User: The target is a response regulator from Bacteroidota. What site does my 69-residue minibinder face?

Target sequence: MQKHILIIDDNKDLLTMLTAMLKTRGYQVSVSETAEAILDRVKEVKPDLIMMDMLLSGADGRDVCRLIKGDEAIAAIPLLMLSAYPQAVDDCLAAGADGFVEKPFDMKVLLSKLSSLHG

Starting binder: MDKEEWKKDLIKAKKKNKKEIKGLKKILSGEGAKYLSEPEKEKLNFQIFQLESEVKKIERIIKEIDEEQ

This is the structural model for those sequences.
Amino acid sequence: MQKHILIIDDNKDLLTMLTAMLKTRGYQVSVSETAEAILDRVKEVKPDLIMMDMLLSGADGRDVCRLIKGDEAIAAIPLLMLSAYPQAVDDCLAAGADGFVEKPFDMKVLLSKLSSLHG
Amino acid sequence: MDKEEWKKDLIKAKKKNKKEIKGLKKILSGEGAKYLSEPEKEKLNFQIFQLESEVKKIERIIKEIDEEQ
């Protein structure tokens, strides 16, 4: 069964590159460049895993994570937080993130984390 | 989150990222580059791309914080 990843990041160039790399590894990929109406977006997409950047325009990804994890319909979806922010790990986990990847990341490390989260 | 604490952490992250970009670019432009395989060069370039994208996002977010004050 092909796993479906929703990537939430407002960096268009990174989204394009990650989408191509993940599709080559057999994932279905949907993207969101914004946190606007993200609860509705997640419910529409129904992904197997969410990959979300901590730094989003107009939103702190930790707050968005709290919103997602507080919504009973979608709280169970594994959420991987990405961040270049060196002190963010504890705050991301406290917000409910199921994993954390520090930027810059190696694709092998990212793929390993994704595999471990979606099982 | 307290925006002033967040801003302080963002400034630290920006400085760290800029220092790392300098180091990686020096490796790619220096004599040591002749010892790198094409896949190794691609990894370094991807790291630089990620770091530069983060610096731009950090600078934008800092401006947003400053403009709200």

Expert: The target's site has an acidic pocket (Asp9, Asp10, Asp53) beside Lys103, flanked by two largely nonpolar patches: Leu55, Ala84 and Tyr85, and Leu14, Met17, Pro104, Phe105 and Met107. The binder faces it with helices 1 and 3. All structures and binding effects here are computed, not measured. Residues below are the binder's unless assigned to the target.

User: What happens with Asp9 to Met and Glu54 to Lys?

Expert: This variant is predicted to impair binding greatly. Originally, Asp9 hydrogen-bonds to target Tyr85, and Glu54 forms a salt bridge with target Lys103. The variant has no reliable pose, but methionine lacks the carboxylate, and lysine could turn attraction into repulsion.

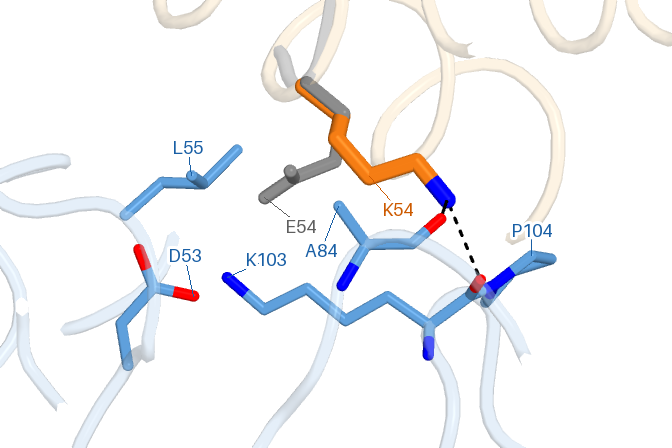
Glu54 to Lys near target Asp53 and Lys103, with the old side chain gray, the new one orange and target residues blue. These views use one predicted model apiece and draw its polar contacts as dashes; the text follows the consensus of the predictions, so the two can differ.

User: And Phe49 to Tyr, Gln50 to Phe, Ser53 to Asn and Arg60 to His?

Expert: The variant ranks far lower than the start, and its placement is uncertain. Phenylalanine cannot reproduce Gln50's hydrogen bond to the target's Phe105 backbone, and mostly neutral histidine probably forfeits Arg60's salt bridge to target Asp10.

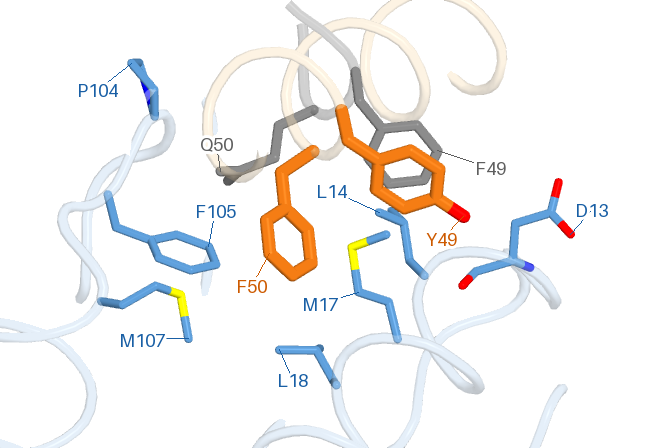
Gln50 to Phe and Phe49 to Tyr near target Leu14, Pro104 and Phe105.

User: What about Asp9 to Met, Glu54 to Gln and Glu64 to Gln?

Expert: The modelled interaction gets weaker, with no dependable pose. Glu64 only grazes the target, so losing the Asp9 hydrogen bond or Glu54 salt bridge seems a likelier cause.

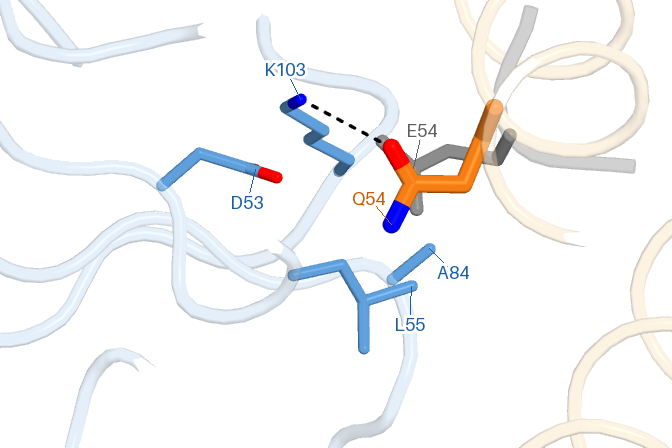
Glu54 to Gln near target Ala84 and Lys103.

User: How do Asn17 to Val, Gln47 to Leu and Ser53 to Asp fare?

Expert: They are predicted to boost binding, making this the best design so far. Leu47 keeps the contact with target Pro104, whose nonpolar ring may prefer leucine. Asp53 retains serine's hydrogen bond to target Asn11 and adds packing there, despite nearby target Asp9 and Asp53. Val17 stays marginal. Elsewhere, Ala13 gains contact with target Tyr85, while Lys57 loses a hydrogen bond to the target's backbone. No mutation can be credited alone.

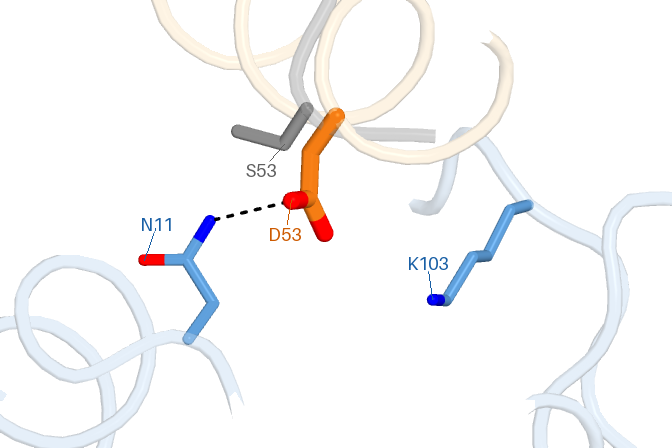
Ser53 to Asp near target Asn11 and Lys103.

User: From there, what about Gln50 to Met, Arg60 to Glu and Glu64 to Arg?

Expert: The modelled interface deteriorates sharply. Met50 preserves packing but loses the hydrogen bond to target Phe105, and Glu60 gives up the salt bridge to target Asp10. Arg64's new hydrogen bond to the target's Ser57 backbone apparently cannot compensate.

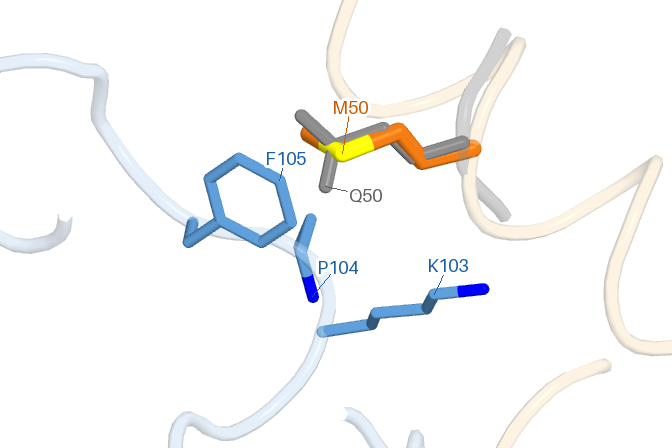
Gln50 to Met near target Pro104 and Phe105.

User: And Glu20 to Asn, Lys43 to Tyr and Glu54 to Trp?

Expert: This variant ranks lower. Trp54 makes broad contact and hydrogen-bonds to target Asp53, but the salt bridges from Glu54 to target Lys103 and Lys43 to target Asp106 disappear. Asn20 also leaves target Pro104. Added bulk seems a poor trade for paired charges.

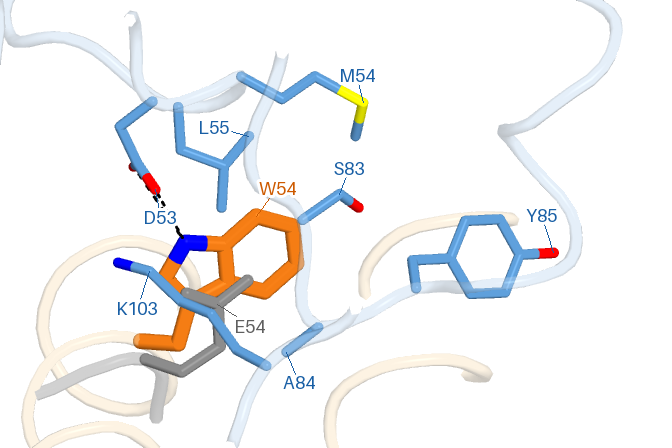
Glu54 to Trp near target Asp53, Tyr85 and Lys103.

User: What do Met1 to Leu and Leu47 to Val do?

Expert: They are predicted to diminish binding. Residue 1 remains peripheral, and Val47 still meets target Pro104. Shorter, branched valine may seat helix 3 differently, since Lys43 loses its salt bridge and Phe46 its contact with target Leu14.

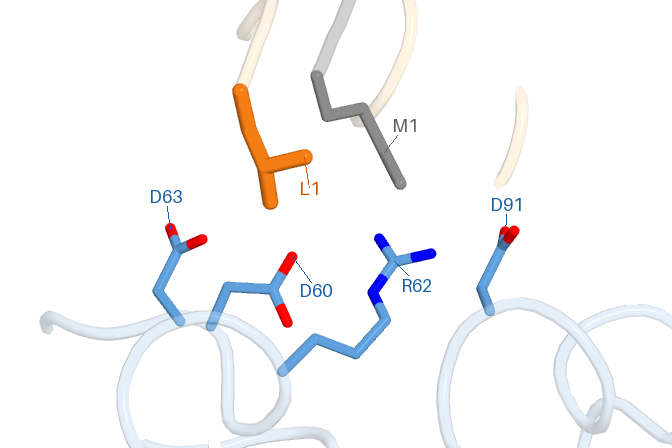
Met1 to Leu near target Asp60, Arg62 and Asp63.

User: How about Met1 to Tyr, Asp9 to Met and Lys57 to Tyr?

Expert: The modelled interaction gets much weaker. Lys57 normally bridges to target Asp9, Asp10 and Asp53, which neutral tyrosine cannot do. That is a plausible cause, but the pose is unreliable and the binder's Asp9 is gone too.

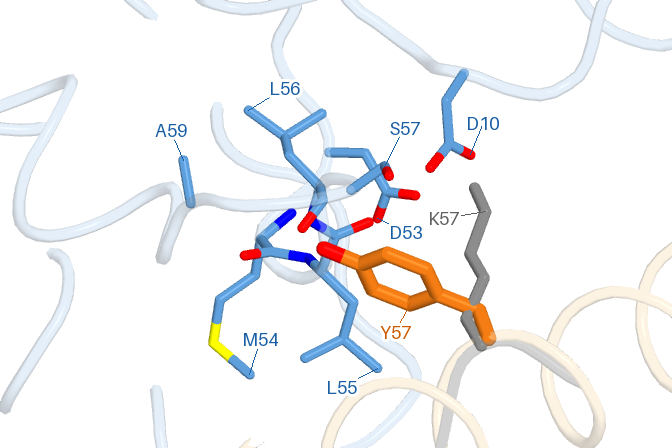
Lys57 to Tyr, overlaid on the earlier design's pose, near target Asp10, Asp53 and Leu55.

User: And Ala13 to Val with Leu47 to Met?

Expert: The modelled interface improves, and both mutations carry forward. Val13 still rests against target Tyr85, and Met47 against target Pro104, while Trp6 gains contact with that tyrosine. Fuller packing around its ring may explain the gain.

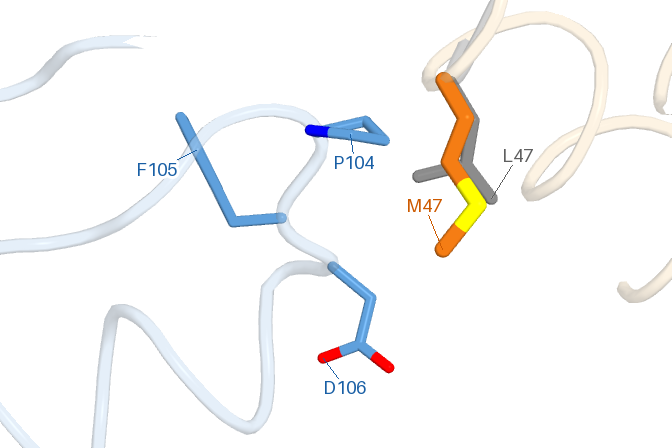
Leu47 to Met near target Pro104, Phe105 and Asp106.

User: What about Val13 to Ile, Val17 to Tyr, Phe46 to Val and Leu51 to Val?

Expert: The variant ranks far lower and cannot be placed confidently. Phe46 spans target Leu14, Met17, Phe105 and Met107, and Leu51 touches target Pro104. Valines probably underfill that surface, while the larger helix 1 residues might crowd theirs.

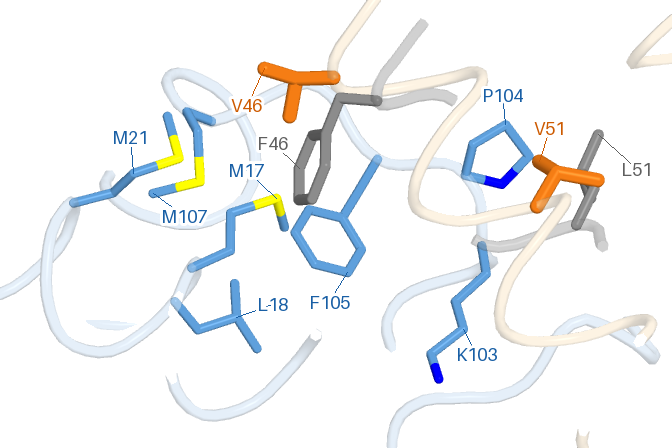
Phe46 to Val and Leu51 to Val near target Met17, Pro104 and Phe105.

User: How do Val13 to Thr, Lys57 to Arg and Ile61 to Phe compare?

Expert: They are predicted to impair binding. Thr13 still touches target Tyr85, Arg57 keeps the pocket's salt bridges, and Phe61 contacts target Leu55 and Asp60. Trp6 shifts from target Met54 toward target Asp60, but the contacts do not clearly explain the decline.

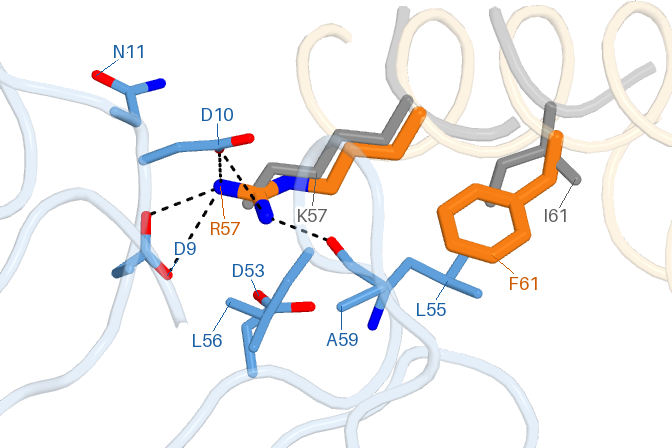
Lys57 to Arg and Ile61 to Phe near target Asp9, Asp53 and Leu55.

User: And Asp9 to Asn, Phe49 to Leu, Leu51 to Met and Ile58 to Met?

Expert: The modelled interface deteriorates greatly. Asn9, Met51 and Met58 behave much like their predecessors, but Leu49 loses target Asp13, and Phe46 loses target Leu14. Thinner coverage there may contribute, though it hardly explains so large a drop.

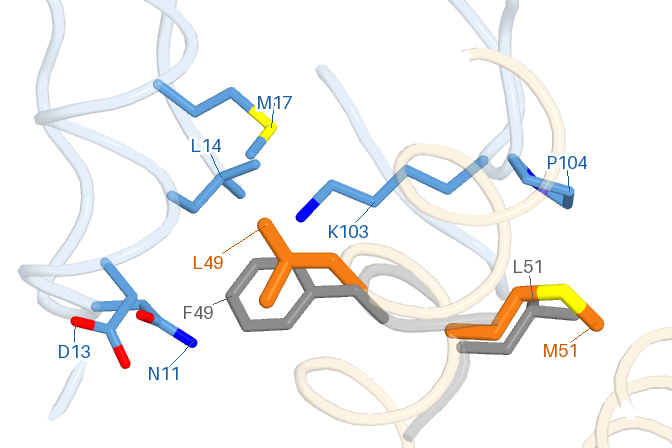
Phe49 to Leu and Leu51 to Met near target Asp13, Leu14 and Pro104.

User: What happens with Lys3 to Leu, Leu24 to Phe and Ile61 to Arg?

Expert: The modelled interaction gets stronger, so this becomes the best design so far. Phe24 reaches target Pro104, which Leu24 does not, as Glu20 loses that contact. Arg61 still lies against target Leu55, presumably through its hydrocarbon stem, and Leu3 makes no lasting contact. The new ring may help, as may Leu10's added packing against target Leu55 and Glu64's hydrogen bond to the target's Gly58 backbone.

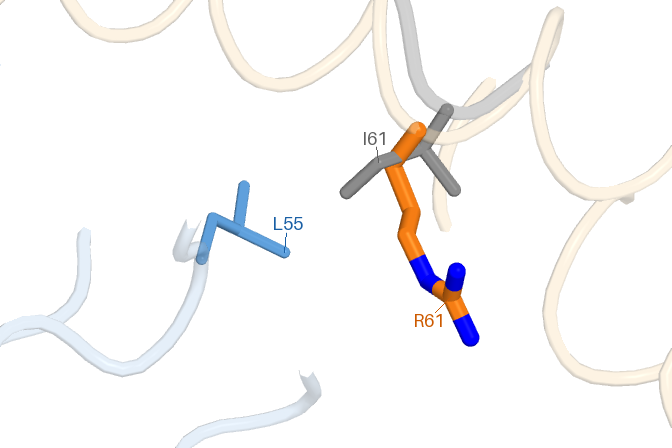
Ile61 to Arg beside target Leu55.

User: What about Lys43 to Arg and Phe46 to Tyr?

Expert: This pair is predicted to diminish binding. Arg43 keeps the salt bridge to target Asp106 but not the packing. Tyr46 holds target Met17 while losing target Phe105 and Met107, suggesting that a hydroxyl suits this nonpolar patch poorly.

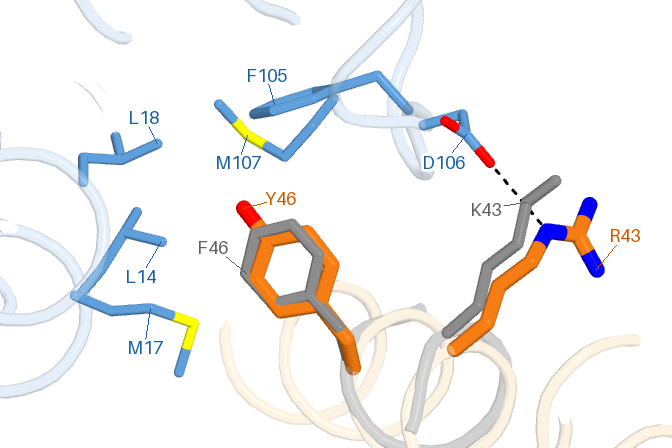
Phe46 to Tyr and Lys43 to Arg near target Met17, Phe105 and Asp106.

User: And Met1 to Gln, Asp2 to Ser, Lys16 to Arg and Met47 to Leu?

Expert: The variant ranks higher, and all four carry forward. Gln1 gains a hydrogen bond to target Arg62. Arg16 trades a salt bridge with target Glu102 for a hydrogen bond to the backbone of target Ala84, which Val13 now touches too. Ser2 stays free, and Leu47 narrows its contacts to target Pro104, so the new hydrogen bonds are plausible contributors.

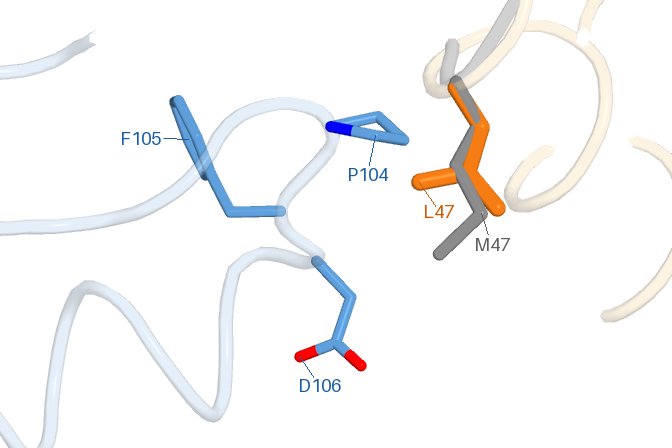
Met47 to Leu near target Pro104, Phe105 and Asp106.

User: How about Gln1 to Met and Lys43 to Tyr?

Expert: The modelled interaction gets weaker. Met1 loses the hydrogen bond to target Arg62, and Tyr43 touches target Asp106 without pairing with its charge. Either loss could be responsible.

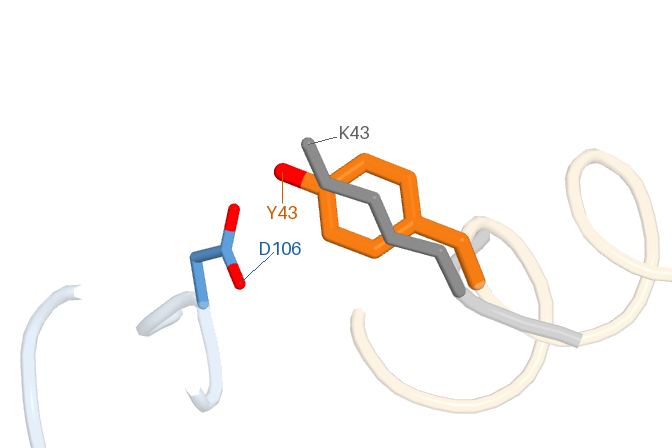
Lys43 to Tyr beside target Asp106.

User: And Asp9 to Phe, Lys43 to Tyr and Glu54 to Leu?

Expert: They are predicted to impair binding severely. Phe9 abandons target Tyr85 for target Gln87. Tyr43 and Leu54 keep their packing but lose the salt bridges to target Asp106 and Lys103, again suggesting that packing cannot replace these charge pairs.

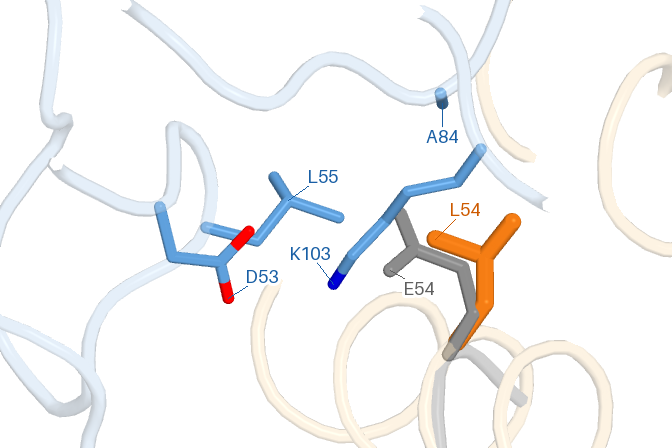
Glu54 to Leu near target Ala84 and Lys103.

User: Which design is best overall, and what does this target want?

Expert: The best is the variant that introduces Gln1, Ser2 and Arg16 and restores Leu47, while inheriting Leu3, Val13, Val17, Phe24, Asp53 and Arg61. It ranks far higher than the start, with a confidently predicted interface.

Its sequence: QSLEEWKKDLIKVKKRVKKEIKGFKKILSGEGAKYLSEPEKEKLNFLIFQLEDEVKKIERRIKEIDEEQ

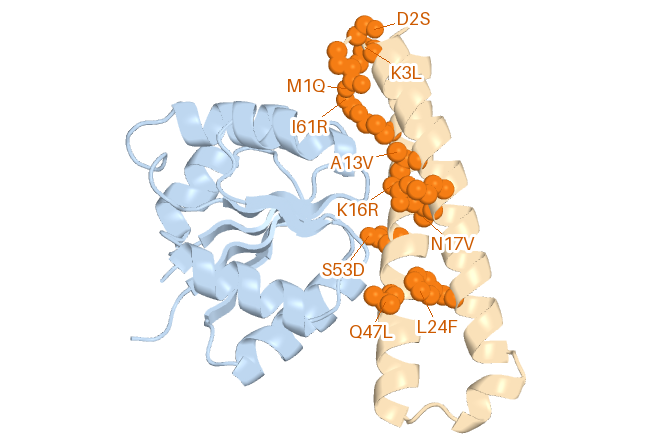
The final complex, with the target pale blue, the binder pale orange and side chains differing from the start as orange spheres.

Because mutations always come in groups, individual preferences are inferences. On helix 3, the predictions favor complementary charges: Lys57 in the acidic pocket, Arg60 by target Asp10, Glu54 by target Lys103 and Lys43 by target Asp106. They also favor hydrogen bonds from Gln50 to the target's Phe105 backbone and from Asp53 to target Asn11.

For packing, they favor phenylalanines at 46 and 49 around target Met17, and leucine or methionine at 47 against target Pro104. On helix 1, Trp6, Leu10 and Val13 cover the target's Leu55 and Tyr85 patch, supported by hydrogen bonds from Asp9 and Arg16.

The predictions argue against neutralizing or reversing the paired charges, shrinking or hydroxylating those phenylalanines, and making positions 9 or 50 nonpolar.